User: The target is the ribonuclease VapC: MTAVFIDSTILLHAAGGDHAMRAPSRRWLEAAASGGMALHASVEAGQEFLFHRLRKSTPEQATAQFGLIDGLITWHPFDEEVLRRSVALAATGALGGRDAMHAATALAAGFTEIVSADRDFDKVPGLARRDPGDLPD
The starting design is a 74-residue minibinder: SADEATERALKAEFYEIMARVEALRARFGPNMSWRQIFEVLAEYNKAEEPGARIRRIRRRLYGPEAATPENVRQ

Backbone model:
């Protein structure tokens, strides 16, 4: 079974309204499941998903929607190690904000790849970006 | 009145959407595929935008011209 680390935007696009990346993100997720891949993400990605739904729903409905995806993803923690790695990435100018947290989490968990349409991840030493438009094997 | 009819239709639509969500969740069970999850999320998305729901309801009740945001506050 192959473990693959994803950023938050794949989940946000797949769940959301009309957007150019919705269909590619959905196809990628379906293909990953068909290929027996285990999805890994940062807890920050989980919070981004929840907050996106909270802006549009009652708390009860938003948490129910999070529950739909929760069991399909292995969440990785944000701790002091991830924080310090995030600061180091920000210091180099490679990434900022939440993207730095996603990359730092992936690296701390031992991943060498991240699935994201955001080319800024190409700047991260030790981490290769895989575009969700390129379906998994 | 028109405002009362719109409010009743909004409540009815919301309950119908939530009933469809519950029916899908019951049919699909706890271990949904991504395709099944996207079907459930599509129903939730229909419920989430009050302005869009008001426009949709007023269009259904009164026709396209009545669906603008200004017309929903009669």
């Amino acid at each position: 079974m192959t473990a693959v680390f994803i950023d938050s935007t794949i989940l946000l696009h797949a769940a959301g309204g009309d957007h150019a990346m919705r269909a590619p993100s959905r196809r990628w997720l379906e293909a990953a499941a068909s290929g027996g891949m285990a999805l890994h993400a940062s807890v920050e990605a989980g919070q981004e998903f929840l907050f996106h739904r909270l802006r549009k729903s009652t708390p009860e409905q938003a948490t129910a929607q999070f529950g739909l995806i929760d069991g399909l993803i292995t969440w990785h923690p944000f701790d002091e190690e991830v924080l310090r790695r995030s600061v180091a990435l920000a210091a180099t100018g490679a990434l900022g904000g939440r993207d730095a947290m996603h990359a730092a989490t992936a690296l701390a968990a031992g991943f060498t790849e991240i699935v994201s349409a955001d080319r800024d991840f190409d700047k991260v030493p030790g981490l290769a970006r895989r575009d969700p438009g390129d379906l998994p094997d | 009145s028109a405002d009362e009819a719109t409010e009743r239709a909004l409540k009815a639509e919301f309950y119908e959407i939530m009933a469809r969500v519950e029916a899908l969740r019951a049919r699909f069970g706890p271990n949904m595929s991504w395709r099944q999850i996207f079907e459930v999320l599509a129903e939730y998305n229909k419920a989430e935008e009050p302005g869009a729901r008001i426009r949709r309801i007023r269009r259904r009740l009164y026709g396209p011209e009545a669906a603008t945001p200004e017309n929903v506050r009669q």
Where do they meet?

Reply: Every structure and outcome here is a computed prediction, with no measurement behind it. The binder's second helix lies across a mostly helical site. Binder W34, I37, F38, V40 and L41 cover a largely nonpolar patch that includes target A14, A15, L29, L39, L68, I69 and L72. Farther along, binder Y44, N45 and E48 meet the polar target residues R53, K56, S57, Q61 and Q65.

User: Does F38→N/Y44→H hurt binding?

Reply: Yes, it hurts predicted binding badly. Binder F38 rests against target A14, R26, L29 and E30, and binder Y44 against target Q61 and Q65. With smaller, more polar side chains, the binder cannot be placed reliably. Lost packing is a likely cause, though the two replacements cannot be separated. The start remains the current lead.

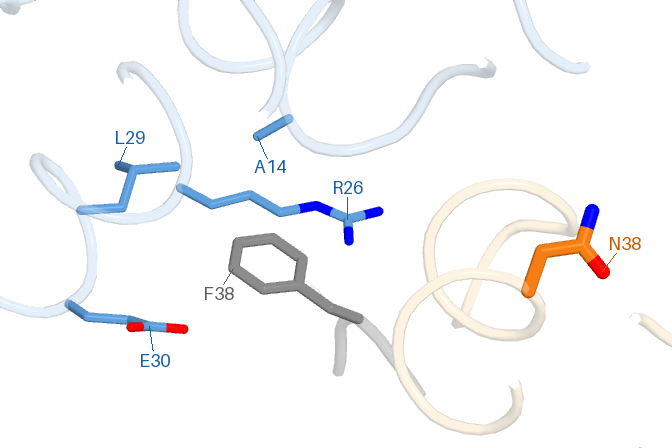
F38→N laid onto the earlier pose, with the old side chain gray, the new one orange, and target A14, R26, L29 and E30 blue. Here and below, any dashes link polar atoms that lie close in one sampled model; a bond that most other predictions lack is treated as absent in the text.

User: Does F38→S/V40→L weaken or strengthen the grip?

Reply: It greatly weakens the modelled grip, leaving no dependable pose. Serine probably cannot cover the surface under the binder's F38 ring. How leucine affects binder V40's contact with target L68 is unclear.

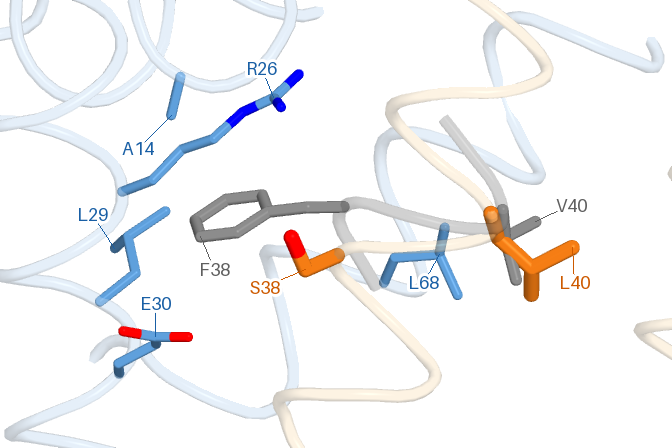
F38→S/V40→L with target A14, R26, L29, E30 and L68.

User: Does F14→H/R35→H reduce affinity?

Reply: No, predicted affinity stays about the same. Binder position 14 trades packing against target Q61 for a hydrogen bond to it, while position 35 loses its salt bridge and only grazes target E30. Either both changes matter little or they cancel. Neither is kept.

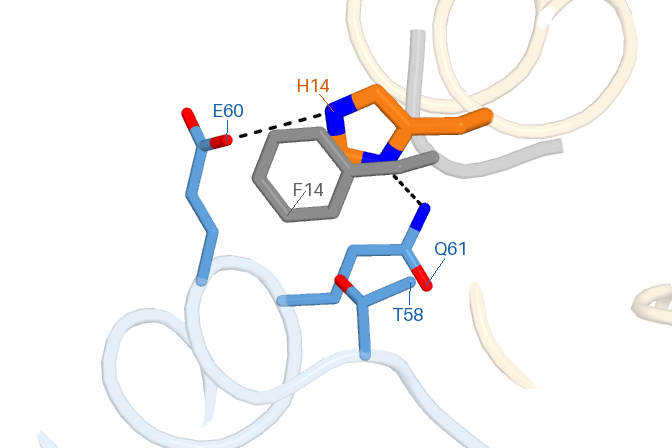
F14→H, with the old binder laid onto the new pose, beside target T58, E60 and Q61.

User: With W34→Y/I37→K, would the complex be more or less stable?

Reply: Less stable, as computed. Binder W34 reaches target L11, L29, L39, I69 and L72, whereas tyrosine reaches A33, L39 and L72. Binder K37 still lies against target L68 and L72 and adds a hydrogen bond to the L68 backbone. The pose shifts, bringing new contacts elsewhere but drawing binder F38 off target R26 and E30. A smaller ring and a charge probably suit this greasy patch poorly.

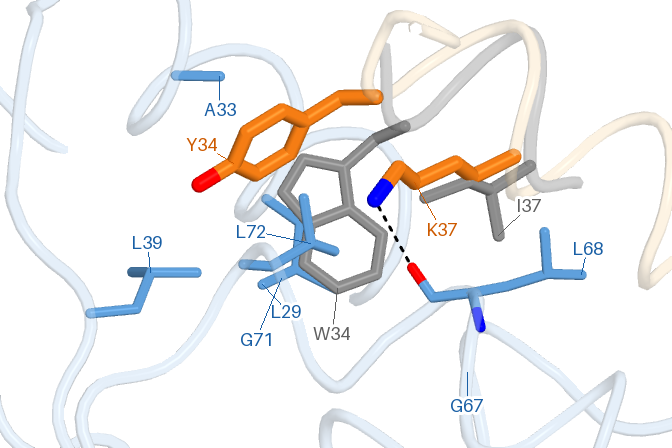
W34→Y/I37→K with target L29, A33, L39, L68 and L72.

User: In what direction, if any, would N45→L/E48→G move binding?

Reply: Predicted binding stays about level. Binder N45 gives up hydrogen bonds to target R53 and the A15 backbone, and leucine leans on target G16 and K56 instead. Binder G48 loses the glutamate's salt bridge to target R53 and hydrogen bonds to S57 and Q65. These polar links may earn little in competition with water, or the leucine may compensate. The current lead is unchanged.

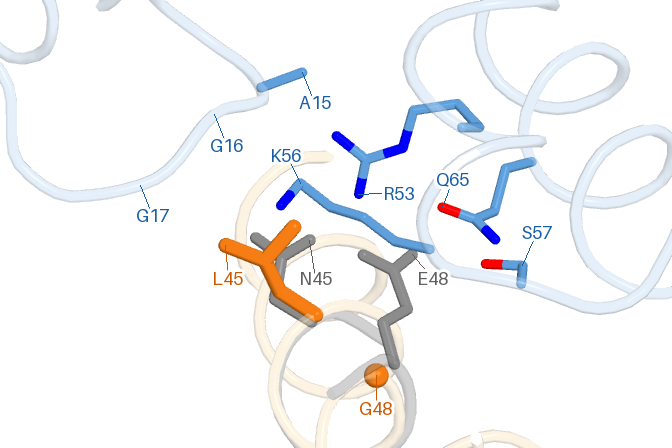
N45→L/E48→G with target A15, G16, R53, K56, S57 and Q65.

User: Does F38→S/N45→D hurt binding?

Reply: Yes, predicted binding falls sharply, and no trustworthy pose emerges. The binder loses its F38 ring and gains a charge where N45 donates a hydrogen bond to the target's A15 backbone. Both designs containing S38 fare badly, which points toward the missing ring without isolating it.

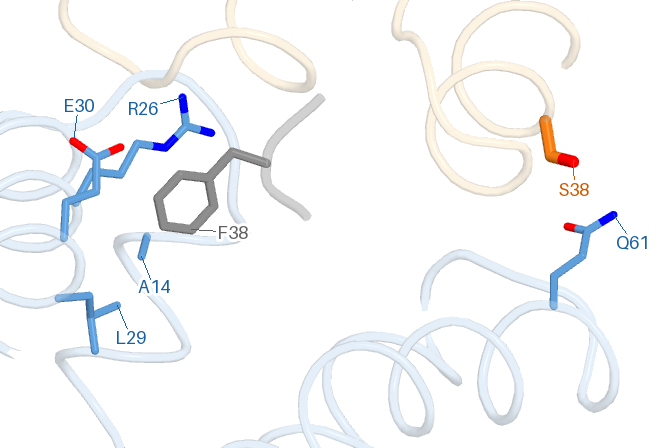
F38→S laid onto the earlier pose, near target A14, R26, L29 and E30.

User: Does I37→M/E48→R loosen or tighten the grip?

Reply: It loosens the predicted grip considerably. Binder M37 keeps target L68 and L72 and adds I69. Binder R48 loses the salt bridge to target R53 and brings a positive charge close to target K56. Since glycine is tolerated here in another pairing, repulsion is a likelier cause than the lost bridge. A new salt bridge from binder R73 to target E60 does not rescue the design.

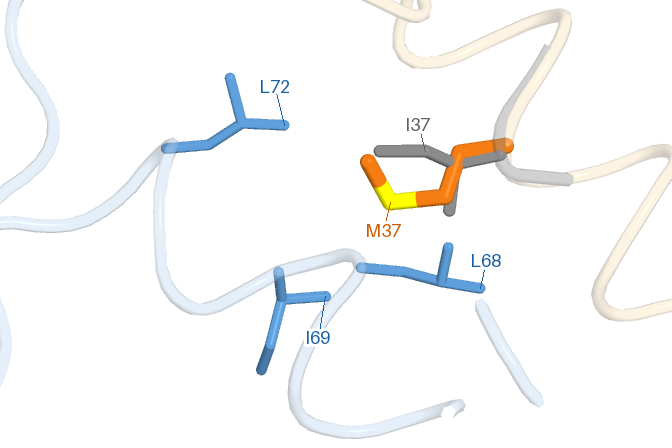
I37→M with target L68, I69 and L72.

User: Does F38→V/L41→F lower affinity?

Reply: No, computed affinity is much the same. Binder V38 retains only target R26, but binder F41 keeps the leucine's contacts with target A15, Q65 and L68 and extends to F49 and I69. The pose shifts, and binder N45 loses its bond to target R53. The new ring plausibly makes up for the one removed. The start is still the current lead.

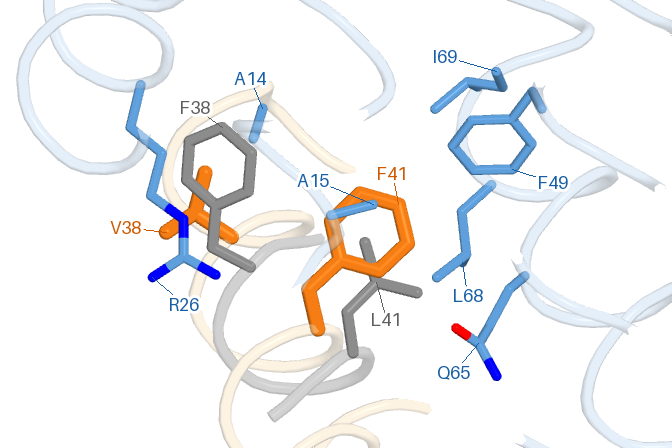
F38→V/L41→F with target A14, A15, R26, F49, Q65, L68 and I69.

User: Would E7→L/R73→L make the complex more or less stable?

Reply: More stable, by prediction. Binder position 7 lies in the first helix and 73 in a loop, and neither touches the target steadily before or after. Binder N45 even loses its hydrogen bond to target R53, so the contacts do not explain the gain. This design becomes the current lead, and both replacements carry forward.

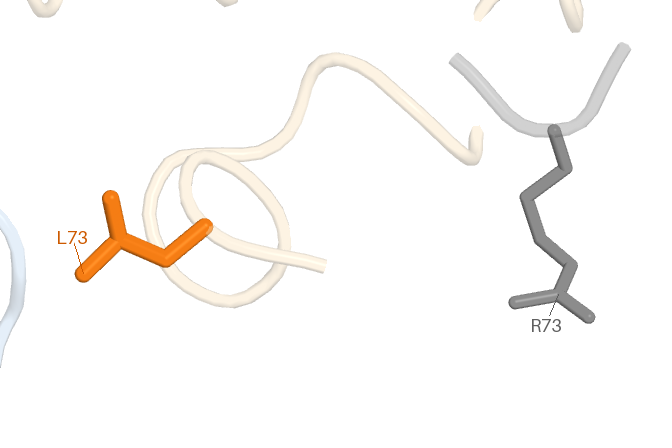
R73→L, with the old binder laid onto the new pose and no target residue near enough to draw.

User: Which way, if any, would W34→I/F38→R move binding?

Reply: Steeply downward, in the prediction. Binder I34 touches target A33 and L72, giving up the tryptophan's hold on L29, L39 and I69. Binder R38 stays against target R26 and forms a salt bridge with E30, but leaves A14 and L29. Even with another bridge, from binder E48 to target K56, charge pairing seems a poor substitute for nonpolar packing.

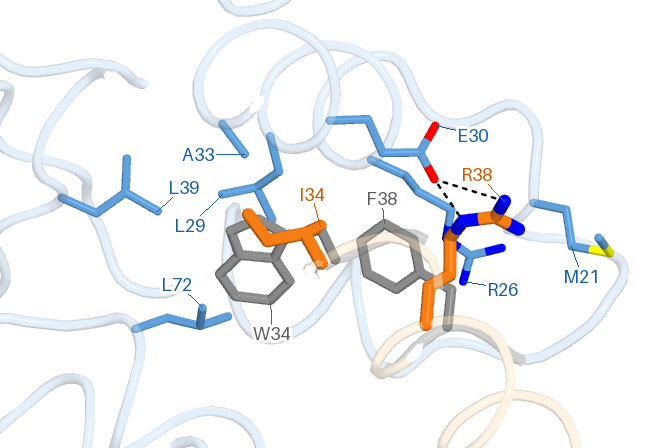
W34→I/F38→R with target R26, L29, E30, A33, L39 and L72.

User: Does A42→N/G51→L hurt binding?

Reply: No, it is predicted to help. Neither of these second-helix positions has a steady partner beforehand. Now binder N42 hydrogen-bonds to target R22 and R26, and binder L51 settles against target S57 and T58. Binder N45 also bonds to target R22, and binder P69 meets target P59. The wider interface probably accounts for the gain, and leucine may steady the helix better than glycine, though neither replacement can be credited alone. Both join the current lead.

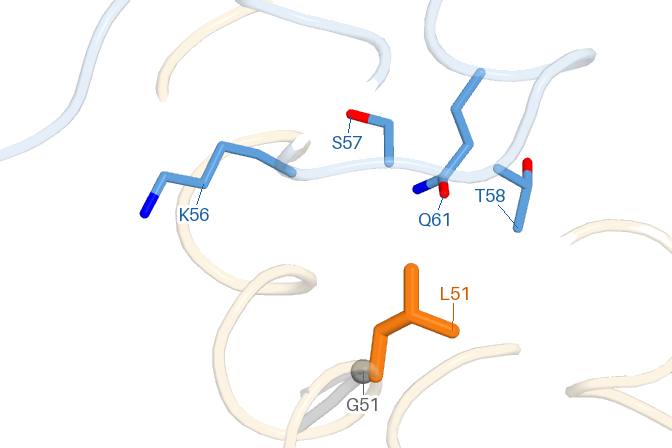
G51→L with target K56, S57, T58 and Q61.

User: Does Y44→R/N45→T weaken or strengthen the hold?

Reply: It weakens the predicted hold severely, and the binder's placement becomes uncertain. In the current lead, binder Y44 lies along target Q61 and Q65, while binder N45 bonds to target R22 and the A15 backbone. Arginine adds positive charge near a basic stretch of the target, and threonine is shorter and branched. Either could be responsible.

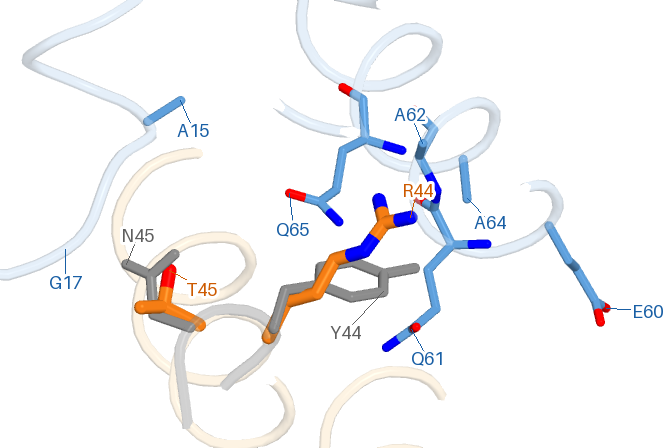
Y44→R/N45→T laid onto the earlier pose, near target A15, G17, Q61, A64 and Q65.

User: Does T6→E/A26→E reduce affinity?

Reply: No, expected affinity is essentially unchanged. Both positions are in the binder's first helix and have no lasting target contact in either form, so the new charges probably face water. They are not carried forward.

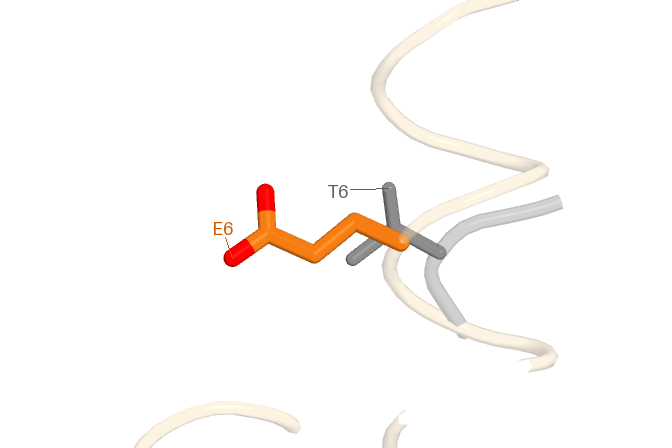
T6→E, with no target residue close enough to show.

User: If F38→D/L41→T went in, would the complex be more or less stable?

Reply: Far less stable, as modelled. Binder D38 exchanges the ring's packing for a salt bridge to target R26, and binder T41 keeps target A15 but loses Q65 and L68. Binder W34 moves from target L39 and I69 toward R26, E30 and A33, and binder V40 leaves target L68. Small polar residues at both positions appear to unsettle the nonpolar core.

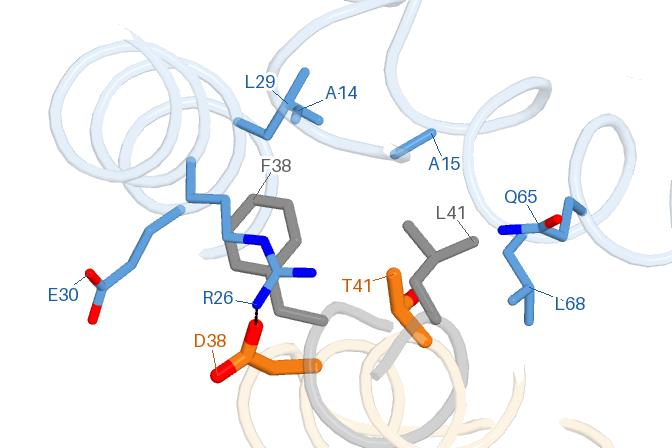
F38→D/L41→T with target A14, A15, R26, L29, E30, Q65 and L68.

User: In what direction would W34→Y/P69→K take binding?

Reply: Predicted binding goes down. Binder Y34 keeps target L29, L39 and L72 but swaps I69 for A33. In the binder's loop, K69 preserves the contact with target P59 and adds a hydrogen bond to the target's L54 backbone. Both Y34 designs lose ground, suggesting that the larger tryptophan fits better, although losing the rigid proline may also matter.

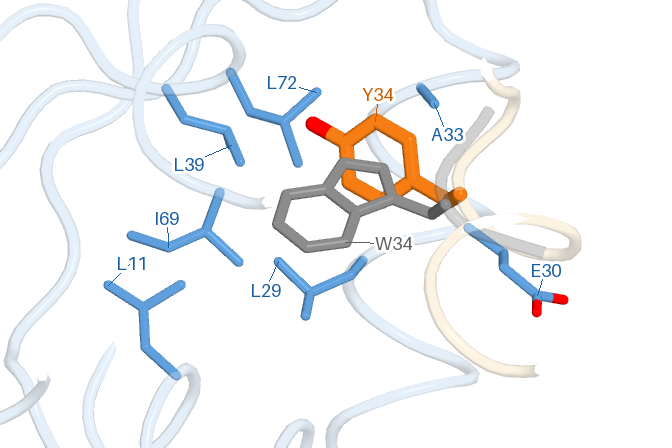
W34→Y with target L11, L29, A33, L39, I69 and L72.

User: Does F38→L/A47→R harm binding?

Reply: Yes, the predicted loss is large. Binder L38 holds target A14 and R26 but misses L29 and E30. Binder R47, unlike the alanine, hydrogen-bonds to target S57 and Q61. Although binder W34 and N45 gain contacts, binder M18 and Y44 lose target Q61, and binder L41 loses target A15. The arginine may displace useful packing, compounding the loss of the ring.

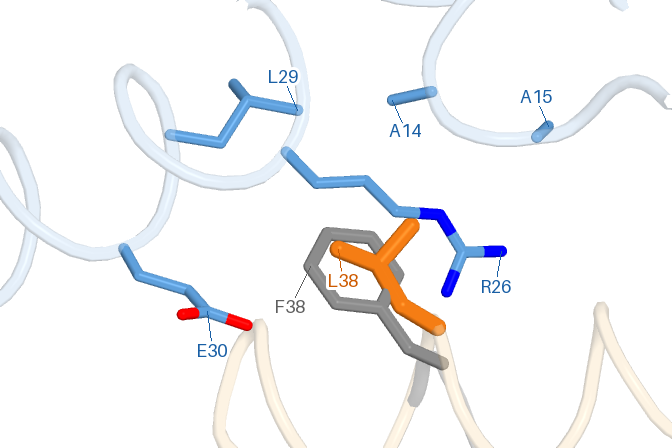
F38→L with target A14, A15, R26, L29 and E30.

User: Does F14→Y/E65→A weaken or strengthen the grip?

Reply: Neither, the computed grip is about the same. Binder F14 only brushes target T58, and tyrosine brushes T58 and Q61. Binder loop position 65 has no steady partner either way. Both seem peripheral, and the current lead stands.

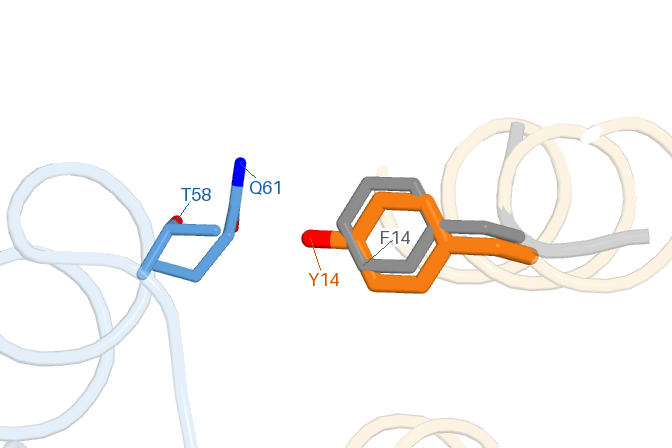
F14→Y with target T58 and Q61.

User: Which design is best overall?

Reply: The one carrying E7→L/A42→N/G51→L/R73→L, whose predicted binding is far better than the start's and whose interface is modelled with confidence.
Its sequence is: SADEATLRALKAEFYEIMARVEALRARFGPNMSWRQIFEVLNEYNKAEEPLARIRRIRRRLYGPEAATPENVLQ

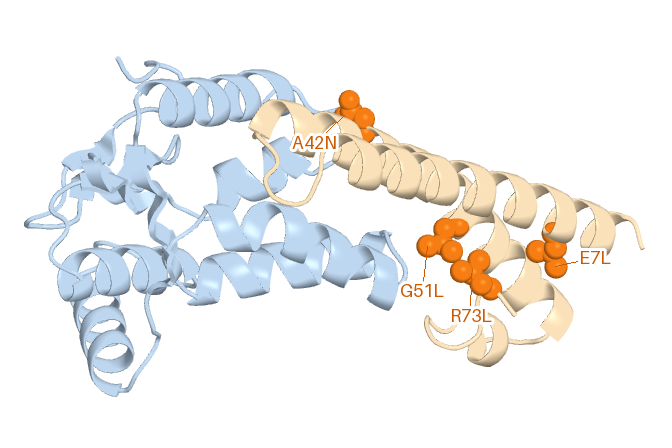
The whole final complex, with the target pale blue, the binder pale orange and side chains that differ from the start as orange spheres.

User: What does this target want from a binder?

Reply: The predictions favor a helix with a bulky nonpolar face, though paired replacements make each position's role an inference. Binder W34 covers target L29, L39, I69 and L72, binder F38 spans target A14, R26, L29 and E30, and binder I37, V40 and L41 gather around target L68. Losing the ring at binder position 38 is tolerated only in the design that gains one at 41.

Around that core, they favor binder Y44 against target Q61 and Q65, a hydrogen-bond acceptor such as binder N42 facing target R22 and R26, and binder L51 against target S57 and T58. Binder N45 and E48 supply polar contacts but can be exchanged together for leucine and glycine. The binder's L7 and L73 are favored as a pair, for no evident interface reason.

On the binder, the predictions argue against shrinking W34, putting polar or charged residues at 38, and placing positive charge at 48 beside target K56. Arginine at binder 44 or 47 also deserves caution, since each appears only in a design predicted to bind far worse.